The target is a bacterial ComF family protein, and the sequence used here may represent a single domain of it. The binding site spans helices and loops and mixes hydrophobic side chains with charged and polar ones. The binder is a 114-residue nanobody (VHH), numbered sequentially rather than by an antibody scheme. All structures and binding outcomes below are computed, and none comes from an experiment.

Target sequence: MNLIKTLLDLIFPLECRICKKTLAAGNLTYICPECFTRIRFIKEPYCLKCGRPLRPFENRVCKNCQKEKRFFKKICSVGLYQGVMREAILLLKYQKVKALISPLGKLLLKYCQENLKMNDFDLVLPVPLYRSKRREREFNQAEVFARMIAEHYSLPLFQKNLLRIRDTRTMSGLNPEERRRNVKDAFLVKRKEEVKNRRILLIDDICTTGATVDECCKVLLTAGAKEVTILTLARTS

Starting nanobody: QVQLVETGGGLVQPGGSLRLSCTASGFTSGFYFATWYRQAPGKQRELVAVISDVLDYINYTDSVRGRFTISRDNTKNMVYLQMNSLKPEDTAVYYCNVDNTDSWGQGTQVTVSS

In silico complex, binder last:
């Protein structure tokens, strides 16, 4: 129909951020359906504490959670940290492909709507980044997702309260004990009154061993929080 | 465990219509997308249709586009496939799936014959 519009589509195509396939005009999710259907979502059975997928004959609480003392009430995760989910998170986190905020945020909101009783929460918080003078304004996707959830459900989100006070950026290659040591004493609650007696939903992008979120929960509970539930986009199996 | 139950199949003449239903249960979480597949005798299972409310997306394999309509009832965890203008080539056992789970139902037989 319009030659000029057709030529503009050839010059400035909308692409899937995962596979680079051309997307239909007006696509607002930036992930093509073929990539989206390859995401591995977590379904029952999964561990009642940490959310790790379980085999049919396993106990409802996985072996690690039976052995380890956990401060969080439970961890909920949308999908497995593999394939398309992993790539999407890495693109957002390290290459700052912010178009992916929309489809990933929609996954979290759908999870909340279908799997959580949002009336059970009084406060939403993100897992914080370490902030230095050189990295004061660094993008924190957990904060963006936490804000989306808080705004959708009209829940408070208090900025600059749960802080990461030590640079603990690398968890890669660490075993569970090393991960716990890496995050020990890395977090602080600046204003205890904001979390006292609150039922908190804590937001992060990825859960592996749960060490980071458990340390956050320890600090929040010590500051007087009533309970802390974790929601992540992905977790390892 | 996810359980999938397909119903609505049957014998119809060419040009006829059928409406397939899929009930998904065995989980408390919702699902992010649903699919219909079909398997004709001696052939591999093939994708027929996909629906995702999260992406506002519906797609069909070329051979059924314009004749089949996938839909979903969010309140009942139900997925439907309206099949119009049926052809003998549509004869197969039809299966639904949600979120590419490894669980499969028994399927529902659709036979298009005079």
């Amino acid at each position: 129909m319009n030659l000029i519009k057709t030529l503009l589509d050839l010059i400035f195509p909308l692409e899937c951020r995962i596979c680079k396939k051309t997307l239909a005009a007006g696509n607002l999710t930036y992930i093509c359906p073929e990539c989206f259907t390859r995401i591995r979502f977590i379904k029952e059975p999964y561990c009642l504490k940490c959310g790790r997928p379980l085999r049919p004959f396993e106990n409802r609480v996985c072996k690690n959670c039976q052995k380890e003392k956990r401060f969080f009430k439970k961890i909920c995760s949308v999908g497995l940290y593999q394939g398309v989910m992993r790539e999407a998170i890495l693109l957002l986190k390290y290459q700052k492909v912010k178009a992916l905020i929309s489809p990933l945020g929609k996954l979290l909101l759908k999870y909340c709507q279908e799997n959580l009783k949002m009336n059970d929460f009084d406060l939403v918080l993100p897992v914080p980044l370490y902030r230095s003078k050189r990295r004061e304004r660094e993008f924190n996707q957990a904060e963006v997702f936490a804000r989306m959830i808080a705004e959708h459900y009209s829940l408070p989100l208090f900025q600059k309260n749960l802080l990461r006070i030590r640079d603990t950026r690398t968890m890669s290659g660490l075993n569970p004990e090393e991960r716990r040591r890496n995050v020990k004493d890395a977090f602080l609650v600046k204003r205890k009154e904001e979390v006292k007696n609150r039922r908190i939903l804590l937001i992060d992008d990825i859960c592996t061993t749960g060490a980071t979120v458990d340390e956050c929960c320890k600090v929040l509970l010590t500051a007087g929080a009533k309970e802390v539930t974790i929601l992540t986009l992905a977790r390892t199996s | 465990q996810v359980q999938l139950v397909e119903t609505g199949g049957g014998l119809v003449q060419p040009g006829g219509s059928l409406r397939l239903s899929c009930t998904a249960s065995g989980f408390t979480s919702g699902f992010y997308f649903a699919t219909w597949y079909r398997q004709a005798p001696g052939k591999q299972r093939e994708l027929v249709a996909v629906i995702s409310d999260v992406l506002d997306y519906i797609n069909y394999t070329d051979s059924v586009r314009g004749r089949f309509t996938i839909s979903r009832d969010n309140t009942k965890n139900m997925v439907y496939l309206q099949m119009n203008s049926l052809k003998p080539e549509d004869t197969a056992v039809y299966y639904c799936n949600v979120d590419n789970t490894d669980s499969w139902g028994q399927g529902t037989q659709v036979t298009v014959s005079s």

In the starting model, CDR1 residue Y32 lies against target F36, F41, V78, L107 and K110. Binder F33, S52, V54 and L55 also touch target F36, while Y57 rests on target P33. Binder T28 hydrogen-bonds to target E44, and D99 forms a salt bridge with target K43. Each variant is made from, and compared with, the working design, meaning the highest-ranked sequence up to that point.

## Variant 1: L55F

L55F in CDR2 leaves predicted binding essentially unchanged. Leucine contacts target T29 and F36, whereas phenylalanine keeps F36 and trades T29 for P103 and L107. Binder Y57 gains contact with target E34 and T37, but binder F33 loses target F36. These gains and losses may offset one another, and leucine is retained.

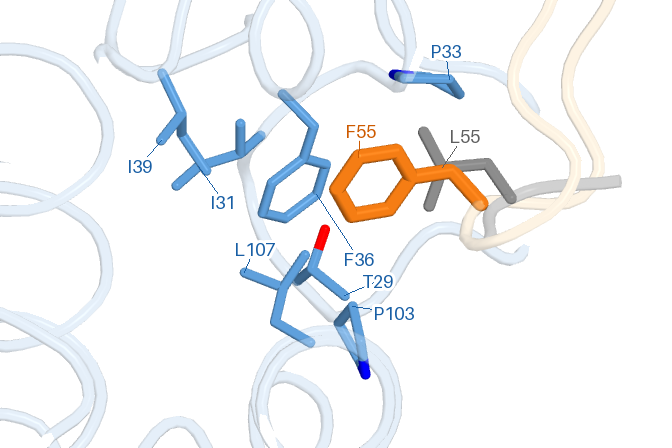
L55F with target T29, F36, P103 and L107, showing the old side chain in gray, the new one in orange and target residues in blue. Each close-up shows one of several predicted models, with close polar atoms joined by dashes; the text goes by what most predictions agree on, which may be fewer bonds.

## Variant 2: N59F

The CDR2 edit N59F is predicted to improve binding. Asparagine has no persistent contact with the target, but the phenyl ring reaches target E34, possibly covering the nonpolar part of its side chain. Binder V50 also gains contact with target T37, and L55 with target P103. N59F enters the working design.

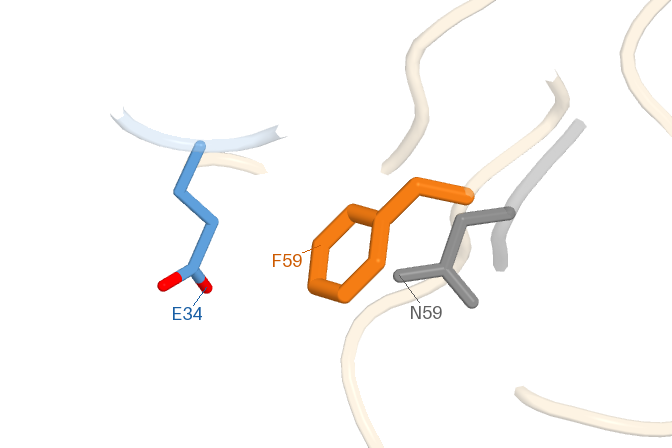
N59F beside target E34.

## Variant 3: Y57K

With Y57K in CDR2, the nanobody ranks lower. Tyrosine rests on target P33, while lysine finds no stable partner. Aromatic rings stack well against proline, and losing this pairing probably outweighs the new contacts of binder L47 with target E34 and binder V54 with target L107. Tyrosine stays.

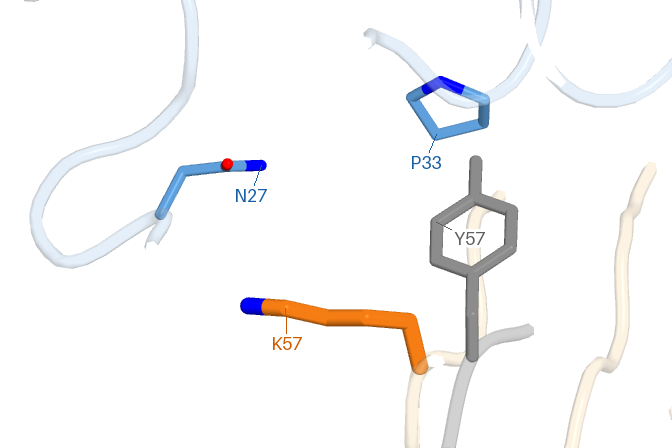
Y57K near target N27 and P33.

## Variant 4: D102T

D102T in CDR3 makes no appreciable difference to predicted binding. Aspartate forms a salt bridge with target R40, which the neutral threonine only grazes. The ion pair therefore seems to contribute little, as is common when water competes for both charges. The working design keeps aspartate.

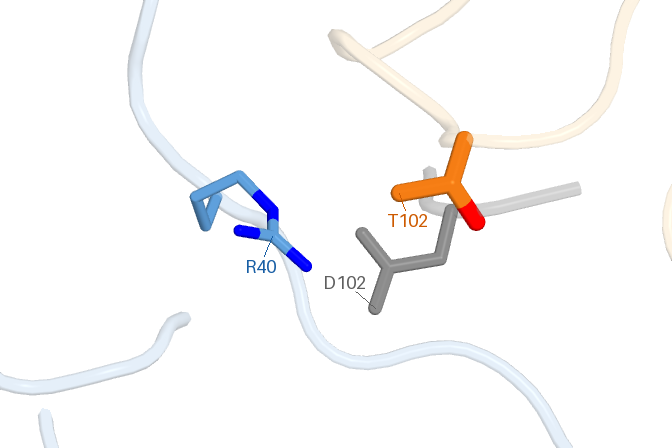
D102T beside target R40.

## Variant 5: Y57H

Y57H outperforms the working design in silico. Like tyrosine, histidine lies against target P33, but it also touches F36 and hydrogen-bonds to T29 and the backbone of I31. Binder S52 gains contact with target F36, and V54 with target L107. A compact ring with polar nitrogens appears well suited to a spot that offers both nonpolar surface and hydrogen-bond partners. The edit is carried forward alongside N59F.

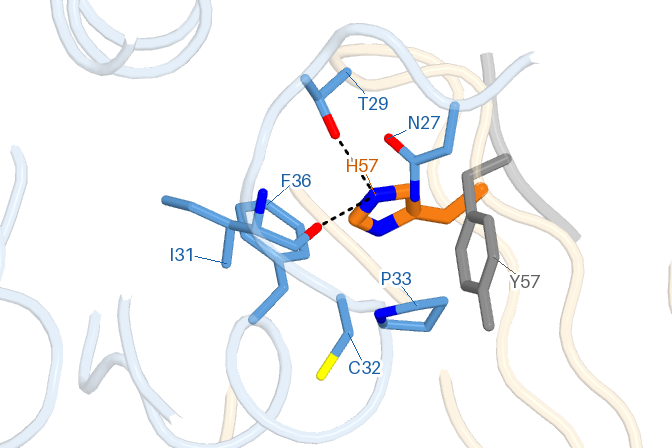
Y57H among target T29, I31, P33 and F36.

## Variant 6: Y32W

Predicted binding is reduced by Y32W in CDR1. Tryptophan preserves tyrosine's contacts with target F41, V78, L107 and K110 and adds Y111, but loses the hydrogen bond to the L107 backbone. Binder V2 also leaves target K43, binder T28 loses its backbone hydrogen bond to target E44, and binder S29 loses its hydrogen bond to target N115. The bulkier ring may displace the surrounding loop, and it is not adopted.

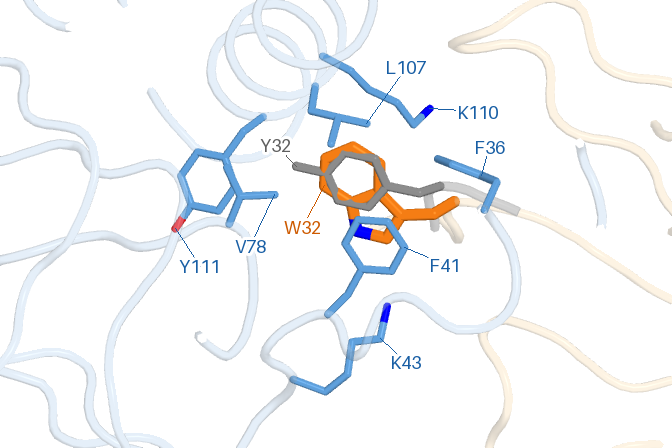
Y32W among target F41, V78, L107, K110 and Y111.

## Variant 7: Y32Q

The Y32Q variant ranks far lower. No reliable binding arrangement is predicted, so glutamine's contacts cannot be described. Its amide can form hydrogen bonds but offers little of the flat, nonpolar surface that tyrosine presents to target F41, V78 and L107, which may explain the large drop. Y32 remains.

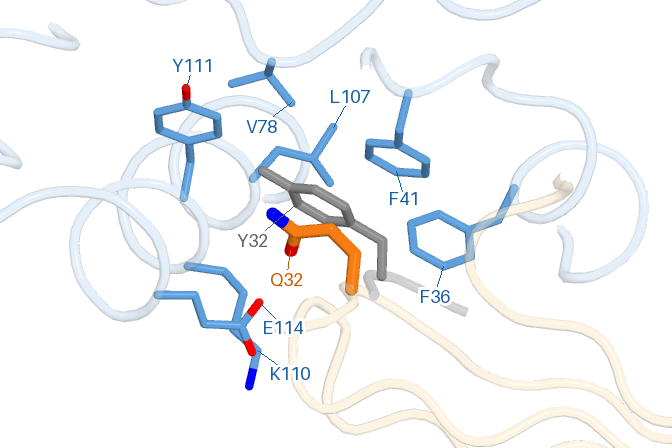
Y32Q with target F41, V78, L107 and K110.

## Variant 8: F59L

F59L is predicted to bind more weakly. Both side chains touch target P33 and E34, and the only contact lost lies elsewhere, between binder T35 and target T37. The contacts do not clearly account for the result, although a flat ring may cover this patch better than a branched chain. Phenylalanine is kept.

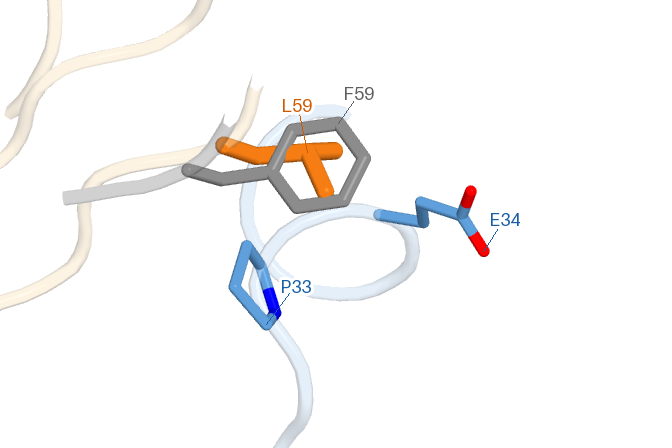
F59L beside target P33 and E34.

## Variant 9: L55V

L55V is predicted to impair binding severely. In the working design, leucine now spans target T29, F36, P103 and K106, but the shorter valine reaches only the first two. Binder H57 exchanges its hydrogen bonds to target T29 and I31 for one to N27, and binder S29 loses its bond to target N115. Since phenylalanine was tolerated earlier, reach appears to matter here as well as hydrophobicity. The working design is unaltered.

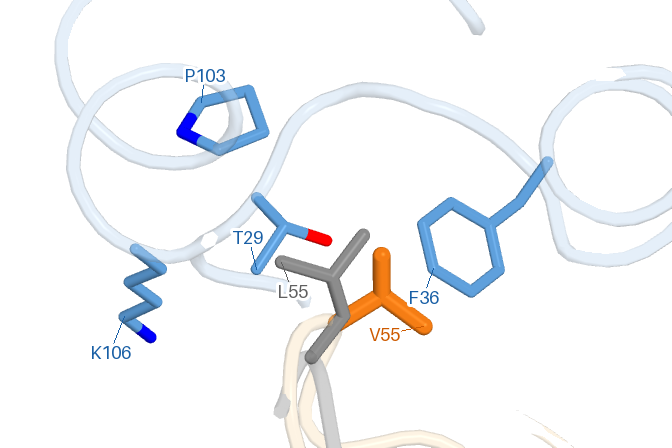
L55V with target T29, F36, P103 and K106.

## Variant 10: L55R

L55R underperforms in silico by a wide margin. The complex cannot be modelled with confidence, leaving no new contacts to compare with leucine's. Arginine has ample length, but it would bring a positive charge to a largely nonpolar patch beside target K106, a plausible source of the penalty. Leucine stays in place.

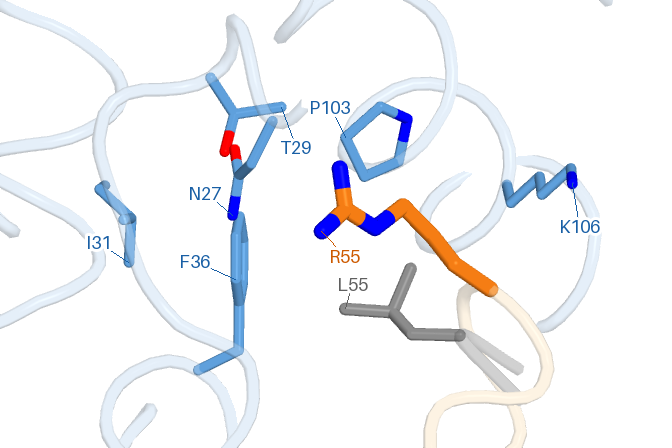
L55R with target T29, F36, P103 and K106.

## Variant 11: H57W

The nanobody carrying H57W ranks lower. Tryptophan still contacts target P33 and F36 and hydrogen-bonds to T29, but lacks histidine's bond to the I31 backbone. Binder S52 and V54 lose contact with target F36, and binder F59 with target E34. The larger ring may hold neighboring residues away from the target, so the comparison suggests that size matters here. H57 is retained.

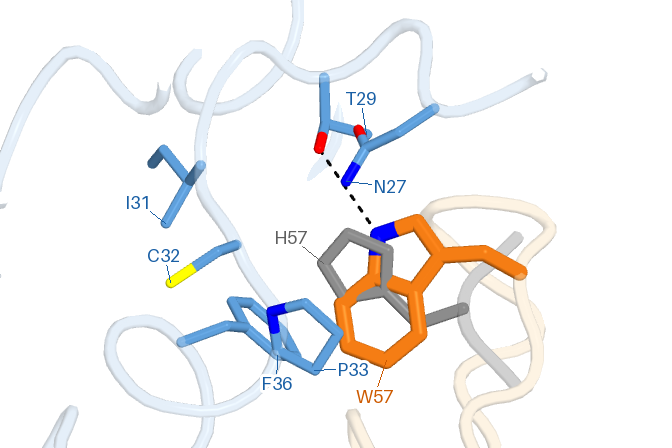
H57W among target T29, I31, P33 and F36.

## Variant 12: S52A

S52A in CDR2 reduces predicted binding. Alanine touches target F36 just as serine does, but binder H57 loses its own contact with F36, and binder V2 loses target K43. No direct interaction explains the preference, though the serine hydroxyl might help shape CDR2. The edit is set aside.

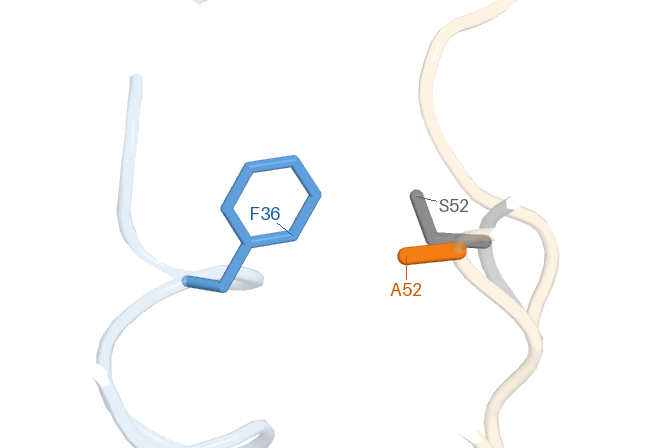
S52A beside target F36.

## Variant 13: F33N

F33N in CDR1 is predicted to bind more tightly. Phenylalanine contacts target F36, T37 and F41, whereas asparagine touches only F36. In exchange, binder Y32 gains contact with target F36, and binder D99 forms a backbone-to-backbone hydrogen bond with target F41. Removing the bulky ring may let these neighbors settle closer to the target. F33N joins the working design.

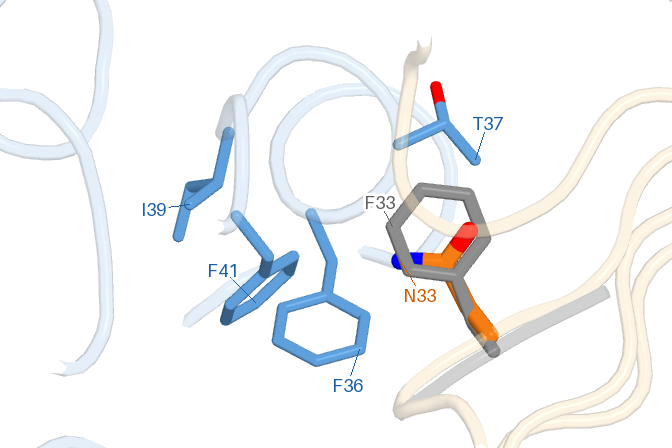
F33N with target F36, T37 and F41.

## Variant 14: Y32K

Y32K ranks far below the working design and yields no dependable model of the complex. Tyrosine at this stage touches target F36, F41, V78, L107 and K110 and hydrogen-bonds to the L107 backbone. Lysine would remove the ring and place a positive charge among hydrophobic residues near target K110, both of which are likely to be unfavorable. Tyrosine is kept.

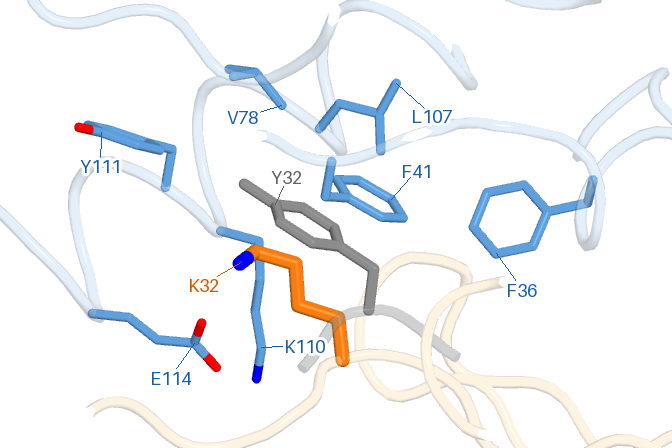
Y32K with target F36, F41, V78, L107 and K110.

## Final design and target preferences

The best design overall carries F33N/Y57H/N59F. It ranks far higher than the starting nanobody, and its interface is predicted with confidence.

Final nanobody: QVQLVETGGGLVQPGGSLRLSCTASGFTSGFYNATWYRQAPGKQRELVAVISDVLDHIFYTDSVRGRFTISRDNTKNMVYLQMNSLKPEDTAVYYCNVDNTDSWGQGTQVTVSS

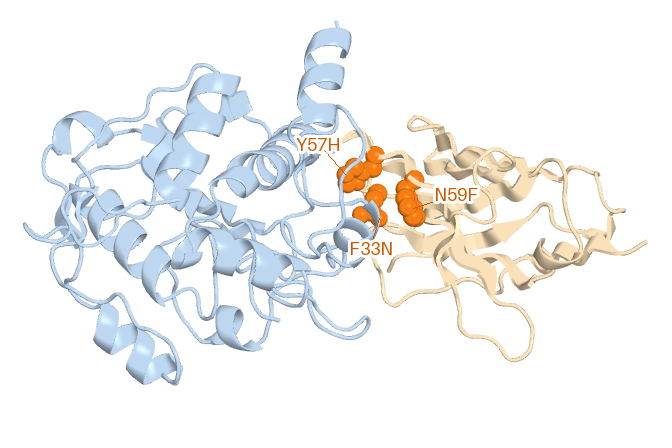
The final complex, with the target in pale blue, the binder in pale orange and side chains that differ from the start as orange spheres.

The predictions favor a binder organized around target F36, which is contacted by binder positions 32, 33, 52, 54, 55 and 57. Positions 32 and 55 are the most sensitive of those tested. Position 32 favors tyrosine, which combines a ring for target F41, V78 and L107 with a hydrogen bond to the target backbone. Position 55 favors a hydrophobic side chain long enough to reach target P103, either leucine or phenylalanine.

Near target P33, the preferred residues are histidine at binder position 57, for its compact ring and hydrogen bonds, and phenylalanine at 59. Small polar side chains rank best at binder positions 33 (asparagine) and 52 (serine). The modelled polar contacts of binder T28, G30, D99 and N100 with the target stretch from R38 to E44 remain untested, while the salt bridge from binder D102 appears dispensable.

The predictions argue against positive charge at binder positions 32, 55 and 57, tryptophan at 32 or 57, glutamine at 32 and valine at 55. More direct contacts are not always an advantage: a smaller side chain can rank higher, apparently by letting its neighbors fit the target better.